# Substitutions in a minibinder against ribonuclease P protein

Our target was the protein component of bacterial ribonuclease P.

Target sequence: MSTLNFPKSARLLRPAEFKNVFNDPVRFSRNGVIVLARKTASGTARVGLAVAKKHVKRAHERNRIKRLARETFRLHPVRNCGMDCVVLVRHGVAEASNEELRTALNAAWKRLFEQCAAS

Starting binder sequence: DEEDEELFEEEMDLLLSLAMDEFERAIKAGDVDALRAILREHFERARRHFNNVDAAEALVNGLRSIYRDDLREVLARQ

Predicted complex (target, then binder):
Amino acid sequence: MSTLNFPKSARLLRPAEFKNVFNDPVRFSRNGVIVLARKTASGTARVGLAVAKKHVKRAHERNRIKRLARETFRLHPVRNCGMDCVVLVRHGVAEASNEELRTALNAAWKRLFEQCAAS
Amino acid sequence: DEEDEELFEEEMDLLLSLAMDEFERAIKAGDVDALRAILREHFERARRHFNNVDAAEALVNGLRSIYRDDLREVLARQ
């Protein structure tokens, strides 16, 4: 494992933080993955994950989706942007391959990075 | 605190899951009154469960965000 672990400081965990992201966010949706984000004054990004059991019943599938979200985020320049992000899922997300999920997540991070750079 | 933060994520996953079945059925039916009732019901449930208005708002807005396009279609048919 690299030094690019997913520390607590990069996690979005408190109710008020989630609420703030939902206030007029940038939204990306593909293949059952939804990413919402909002600019902050911070110099780094944080990610909260909400992988509902209803849509992903098996624990190892929920863990797979969370791992891919964290891995792609950790490896993308978006992590150095002032953005708070929430990852949500819909029906069918568990049927997506790792490659399909990586593609969707990286497209989301690219979209958010473009938003960050335009400011 | 840190233990509360981890519990919030797991409890939010559960409460969203409970609301989604009703919400999806109301969307299929095009039933705007049911959609409003479901949002109010689950707002109050989350507010009581978390003892926290921000958590209730996060749940309801999470539902709106997940189903944004579906809701736009239902409302356009009104």

Every structure and binding outcome here came from computational prediction, and none was measured.

## Serine 65 to aspartate, tyrosine 67 to lysine

This mutant had weaker predicted binding than the starting design, our reference. The binder's Ser65 had rested against target Leu36, while Tyr67 had only grazed the surface. The mutant could not be placed reliably, so we can only infer that a charge beside that leucine may have been unwelcome.

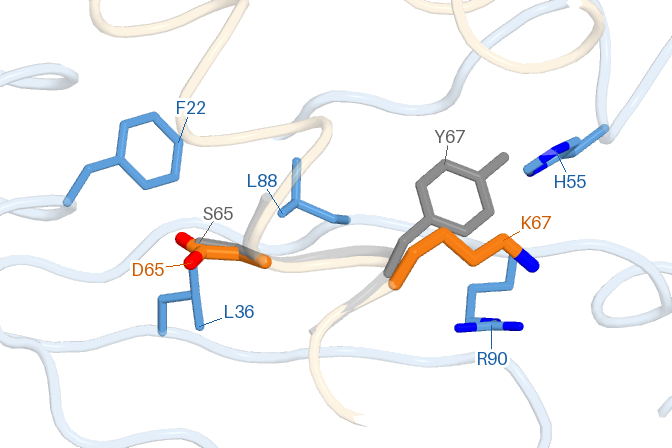
Serine 65 to aspartate and tyrosine 67 to lysine, overlaid on the reference pose, with old side chains gray, new ones orange, and target residues including Leu36 and His55 blue. These views use one predicted model apiece and draw its polar contacts as dashes; the text counts only contacts that most of the models share.

## Aspartate 13 to glutamate, aspartate 21 to leucine

Predicted binding hardly moved, and the reference stayed. The longer Glu13 kept a hydrogen bond to the target's backbone at Val51 and added one at Ala52. Leu21 gave up a salt bridge to target Lys54 but extended its packing to His55 and His91. Perhaps the gains and the loss cancelled.

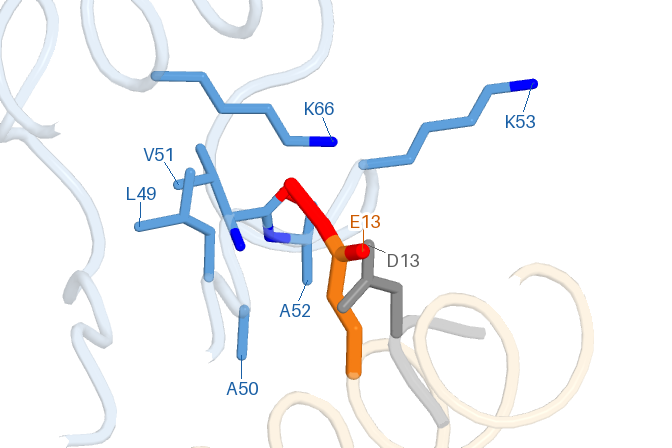
Aspartate 13 to glutamate, beside target Ala50, Val51 and Ala52.

## Isoleucine 66 to glutamate, tyrosine 67 to tryptophan, arginine 68 to glutamate

Here predicted binding weakened, and no dependable pose emerged. The binder's Ile66 had nestled against target Ile34, Leu88 and Arg90. Burying a carboxylate in that partly greasy site plausibly cost more than was gained by relieving the repulsion between binder Arg68 and target Arg27.

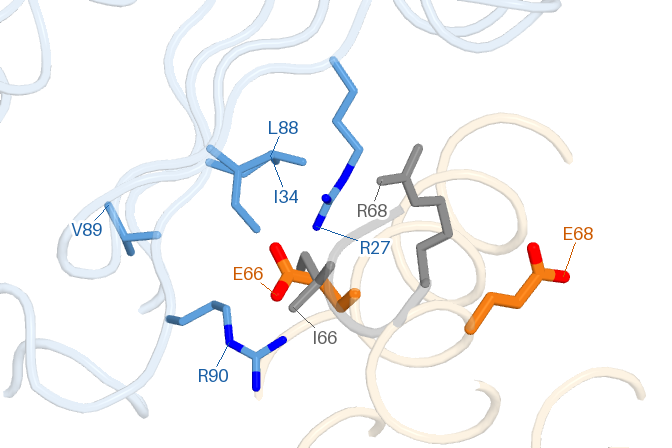
Isoleucine 66 to glutamate and arginine 68 to glutamate, overlaid on the reference pose near target Arg27, Ile34 and Leu88.

## Phenylalanine 8 to glutamate, alanine 58 to proline

The prediction was again for weaker binding. Binder Phe8 had covered target Arg14, Pro15 and Phe18, and binder Ala58 had met Phe18 and Phe22. With no trustworthy complex to inspect, two suspects remained: a charge replacing an aromatic ring, and a proline interrupting the backbone hydrogen bonds of the binder's third helix.

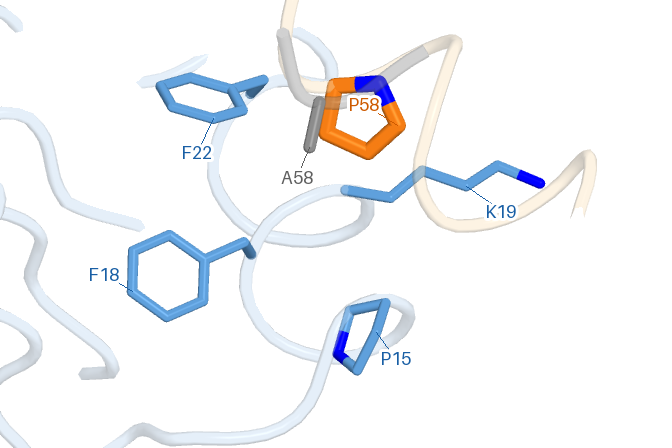
Alanine 58 to proline, overlaid on the reference pose near target Phe18 and Phe22.

## Phenylalanine 8 to glutamate, aspartate 21 to glutamate, alanine 46 to valine

Predicted binding fell without the proline too, and the pose was uncertain. Binder position 21 kept its charge, and Ala46 had made no lasting target contact. That pointed toward the loss of Phe8, though it did not isolate it.

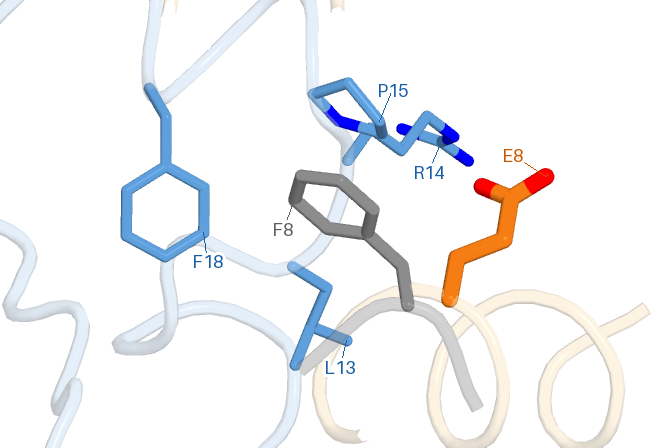
Phenylalanine 8 to glutamate, beside target Arg14, Pro15 and Phe18.

## Aspartate 1 to asparagine, aspartate 13 to leucine, alanine 58 to phenylalanine

This mutant roughly matched the reference in predicted binding and was not kept. Leu13 traded the hydrogen bond to target Val51 for packing against Phe18, Gly48 and Leu49, while still touching Ala50. Phe58 met the same two target phenylalanines as the alanine had, and Asn1 made no steady contact. Position 13 apparently could work through either polar or nonpolar contacts.

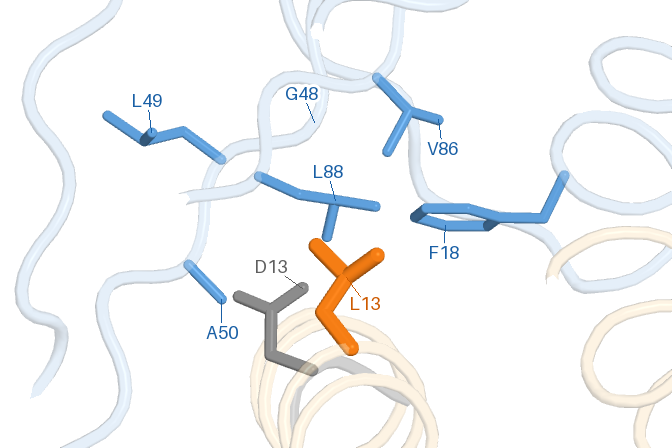
Aspartate 13 to leucine, with the old binder overlaid on the new pose near target Phe18, Leu49 and Ala50.

## Aspartate 13 to tyrosine, serine 17 to aspartate, isoleucine 66 to glutamine

Together these gave weaker predicted binding, with no convincing placement. The binder's Asp13 and Ser17 had both hydrogen-bonded to the target backbone, between Val51 and Lys54, and Ile66 had supplied hydrophobic packing. The substitutions may have loosened both contacting helices at once.

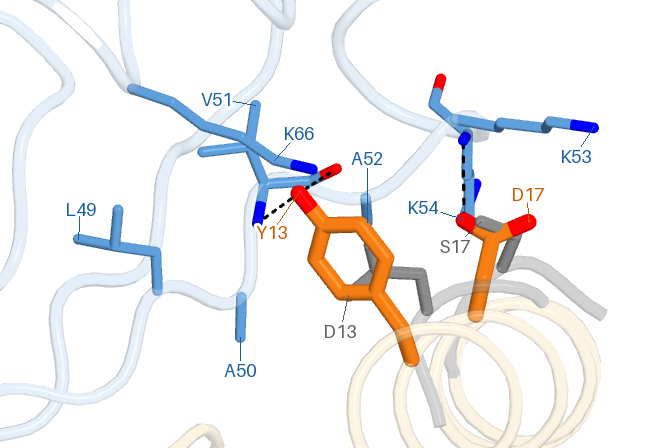
Aspartate 13 to tyrosine and serine 17 to aspartate, along target Leu49 to Lys54.

## Phenylalanine 8 to leucine, serine 17 to isoleucine

Binding was predicted to be weaker, and the new contacts could not be established. Leucine kept binder position 8 hydrophobic but offered less surface than the ring. Isoleucine lacked the hydroxyl with which Ser17 had reached the backbone of target Lys53 and Lys54. Either loss could have mattered.

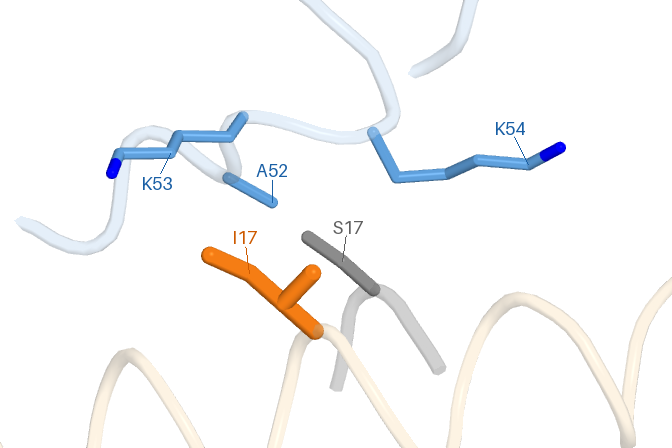
Serine 17 to isoleucine, beside target Ala52, Lys53 and Lys54.

## Methionine 20 to glutamate, asparagine 52 to aspartate, aspartate 54 to glutamate

The computed result was weaker binding, without a settled pose. Binder Met20 had touched target Ala52 and His55, binder Asn52 had touched Pro15, and binder Asp54 had paired with Lys19. Although the target site was rich in lysine and arginine, simply adding negative charge did not seem to be enough.

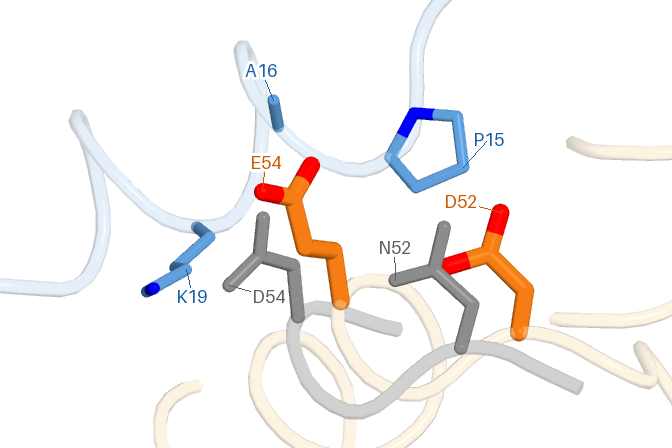
Aspartate 54 to glutamate and asparagine 52 to aspartate, near target Pro15, Ala16 and Lys19.

## Methionine 20 to alanine, serine 65 to phenylalanine

Predicted binding became much stronger, and this mutant became the reference. Ser65 had touched target Leu36 and made a backbone hydrogen bond to Arg27. Phe65 instead spread across target Phe22, Pro25 and Leu36, a nonpolar patch well suited to a ring.

Meanwhile, the smaller Ala20 sat against target Lys54, the binder's Leu16 and Ser17 reached Ala52, and its Glu9 gained a salt bridge to Arg70, although contacts with target Ala50 and Ile34 were lost. Filling one space while trimming another may have reseated the binder, but neither substitution could be credited alone.

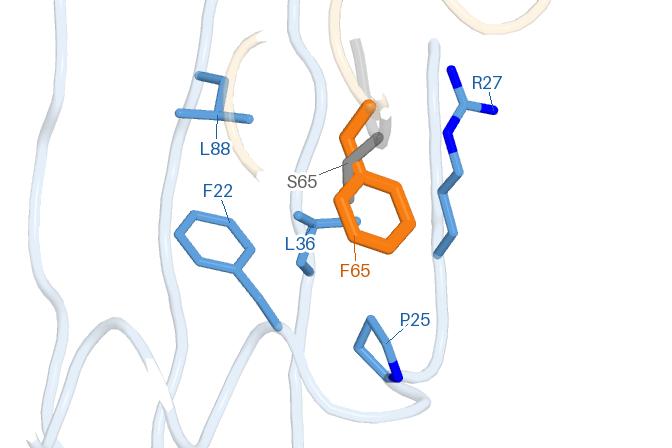
Serine 65 to phenylalanine, beside target Phe22, Pro25 and Leu36.

## Glutamate 5 to proline, leucine 16 to alanine, glutamate 24 to lysine

Against the new reference, predicted binding was far weaker, with no reliable pose. Binder Glu5 had formed salt bridges with target Lys8 and Arg14, and binder Glu24 with Lys54. Both acids were now gone, along with the leucine that had met target Ala52. Proline may also have distorted the first helix.

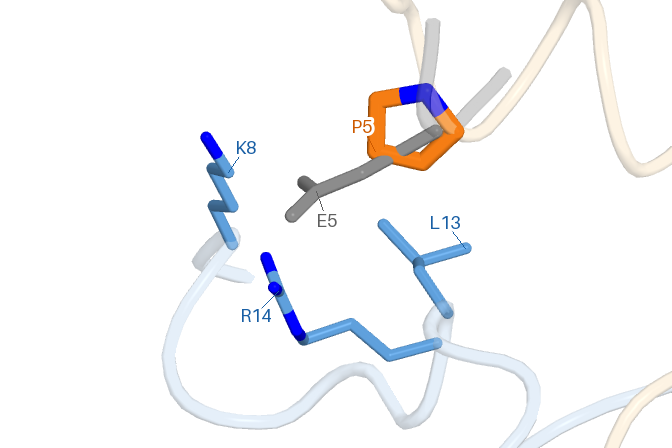
Glutamate 5 to proline, overlaid on the reference pose near target Lys8, Leu13 and Arg14.

## Alanine 20 to tyrosine, alanine 55 to phenylalanine

This pair sharply weakened predicted binding. The two binder alanines had lain directly against target Lys54 and Pro15, respectively. Large rings probably could not fit in one or both spaces, although the complex was too uncertain to show a clash.

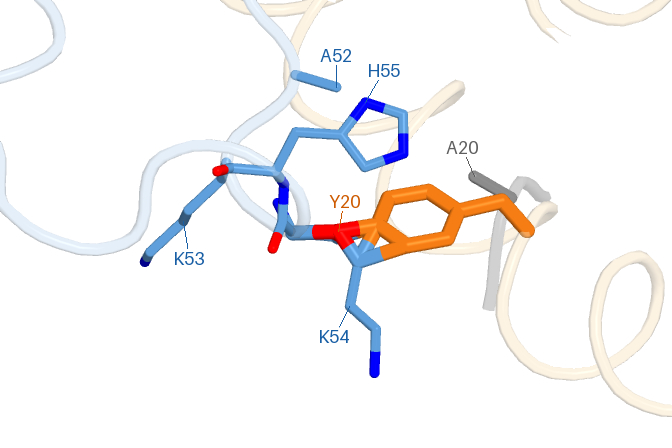
Alanine 20 to tyrosine, beside target Lys54 and His55.

## Glutamate 9 to aspartate, leucine 16 to isoleucine, glutamate 24 to lysine

Much weaker binding was predicted. Glu9 had bridged to target Lys66 and Arg70, whereas Asp9, one carbon shorter, paired with Arg11 instead. Lys24 lost the glutamate's salt bridge to target Lys54 and its hydrogen bond to His91. Since Ile16 still touched target Ala52, the reach and charge of the acids looked the likelier causes.

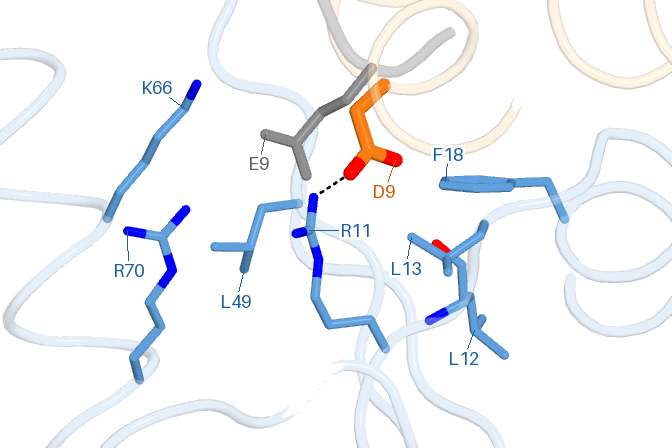
Glutamate 9 to aspartate, among target Arg11, Lys66 and Arg70.

## Aspartate 13 to tryptophan, aspartate 54 to asparagine

Predicted binding dropped steeply. Trp13 found packing on target Phe18, Ala50 and Ala52, but surrendered the hydrogen bond to Val51 and a salt bridge to Lys66. Asn54 held target Lys19 by a hydrogen bond in place of a salt bridge, and binder Glu9 lost target Arg70. The added hydrophobic surface apparently could not replace those charge pairs.

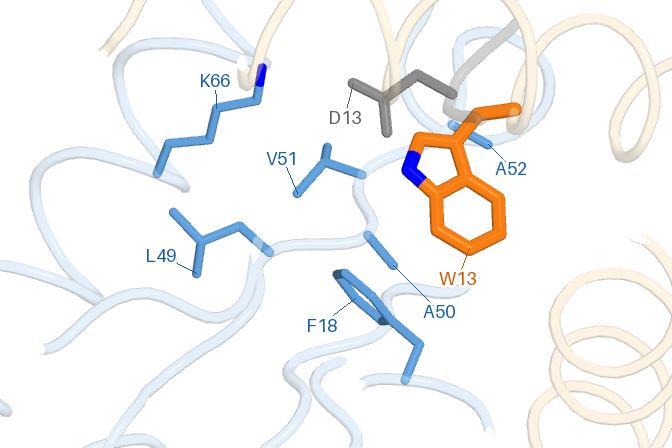
Aspartate 13 to tryptophan, near target Phe18, Val51 and Lys66.

## Glutamate 9 to aspartate, aspartate 21 to glutamate, phenylalanine 65 to serine

This mutant was predicted to bind far more weakly. Ser65 recovered its backbone hydrogen bond to target Arg27 but left the nonpolar patch uncovered. That fitted a role for the ring, yet the binder's Asp9 and Glu21 also failed to keep their predecessors' salt bridges, so the blame could not be assigned.

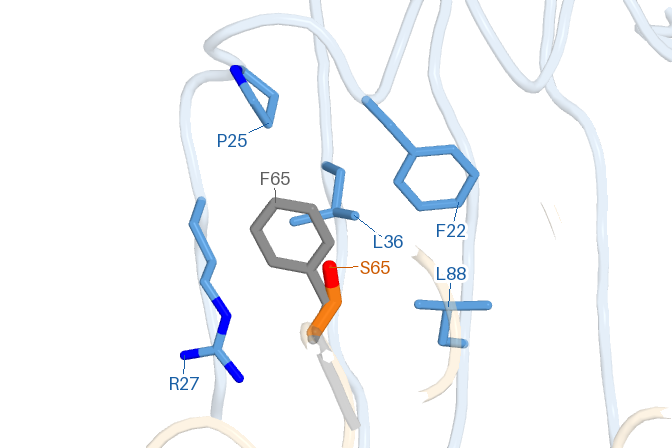
Phenylalanine 65 to serine, beside target Phe22, Pro25, Arg27 and Leu36.

## Glutamate 6 to leucine, alanine 20 to leucine, glutamate 57 to arginine

The outcome was a large loss of predicted binding. Arg57 put a positive charge beside target Lys19, turning attraction into likely repulsion. Leu20 reached target His55, but nearby binder Glu24 lost its hold on His91, perhaps because of the added bulk. Binder position 6 only brushed the target either way.

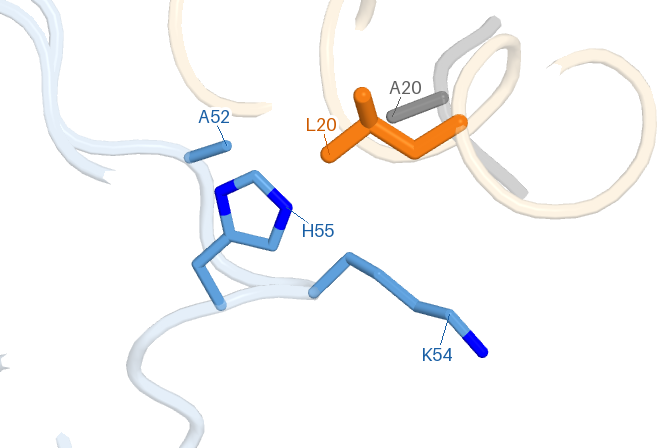
Alanine 20 to leucine, beside target Ala52, Lys54 and His55.

## Glutamate 6 to valine, phenylalanine 65 to tyrosine

Predicted binding was essentially unchanged, so the reference stood. Tyr65 covered the same patch and added hydrogen bonds with the target's Phe22 backbone and Arg27, while Val6 had no stable contact. The ring seemed to be what counted, with no evident benefit from the extra bonds.

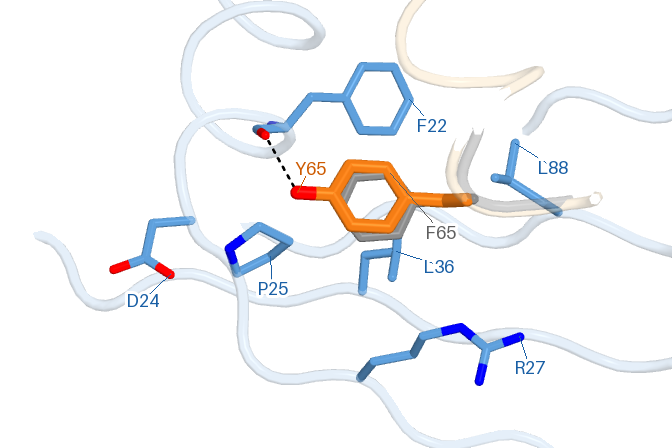
Phenylalanine 65 to tyrosine, beside target Phe22, Pro25, Arg27 and Leu36.

## Glutamate 5 to serine, phenylalanine 8 to leucine, aspartate 21 to tyrosine

These substitutions left predicted binding much weaker, and each removed something. Ser5 lost the salt bridges to target Lys8 and Arg14. Leu8 reached only target Pro15, where the ring had also met Leu13 and Phe18. Tyr21 merely skimmed target Lys54, the aspartate's former charge partner.

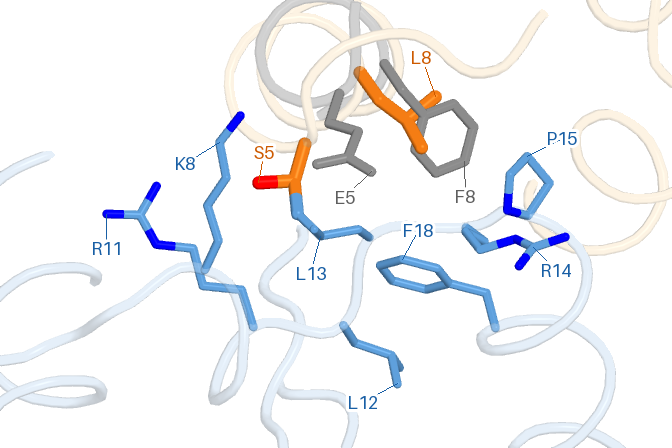
Phenylalanine 8 to leucine and glutamate 5 to serine, near target Lys8, Arg14, Pro15 and Phe18.

## Alanine 56 to glycine, glycine 62 to alanine, aspartate 70 to glutamate

Predicted binding grew stronger, and all three substitutions were kept. The new methyl group of Ala62 rested on target Leu88, which glycine had scarcely reached. Glu70 formed a salt bridge to target Arg90, where the reference's shorter aspartate had held no steady contact. Either gain could have helped. Binder position 56 stayed clear of the target, so contacts said nothing about its part.

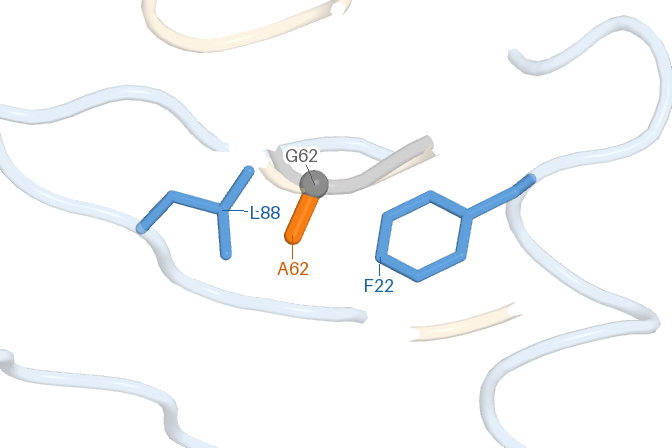
Glycine 62 to alanine, beside target Phe22 and Leu88.

## The final design and what the predictions favored

That last mutant was the best overall, with far stronger predicted binding than the start. It carried methionine 20 to alanine, alanine 56 to glycine, glycine 62 to alanine, serine 65 to phenylalanine and aspartate 70 to glutamate.

Final binder sequence: DEEDEELFEEEMDLLLSLAADEFERAIKAGDVDALRAILREHFERARRHFNNVDAGEALVNALRFIYRDELREVLARQ

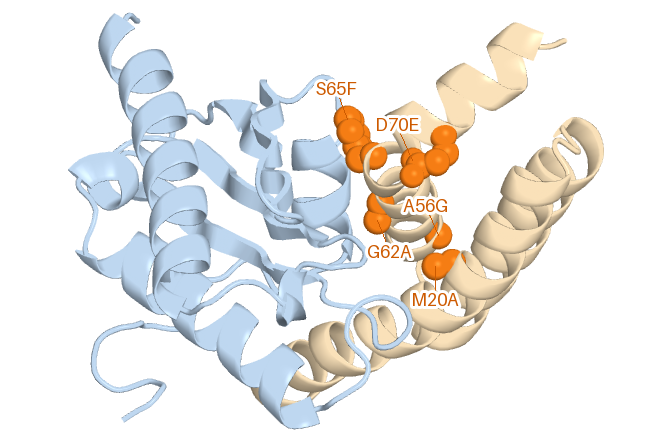
The whole final complex, with the target pale blue, the binder pale orange, and side chains that differ from the start as orange spheres.

So what did this target want? Because substitutions always came in groups, the answers were inferences. First, the predictions favored two aromatic anchors on the binder: Phe8 against target Leu13, Pro15 and Phe18, and phenylalanine or tyrosine at 65 against target Phe22, Pro25 and Leu36. The binder's Ala62 and Ile66 added nonpolar cover for target Leu88.

Second, they favored acids able to reach particular basic partners. Naming the binder residue first, these pairs were Glu5 with Arg14, Glu9 with Lys66 and Arg70, Asp13 with Lys66, Asp21 and Glu24 with Lys54, Asp54 with Lys19, and Glu70 with Arg90. Positions 13 and 21 had some latitude, since mutants of the starting design tolerated leucine at either.

Third, they favored small binder residues where the proteins came close: serine at 17 to bond with the target backbone, and alanine at 20 and 55. The things to avoid, by these predictions, were large rings at 13, 20 or 55, a shortened acid at 9, positive charge at 24 or 57, polar replacements for Ile66, proline in the contacting helices, and the loss of either aromatic anchor.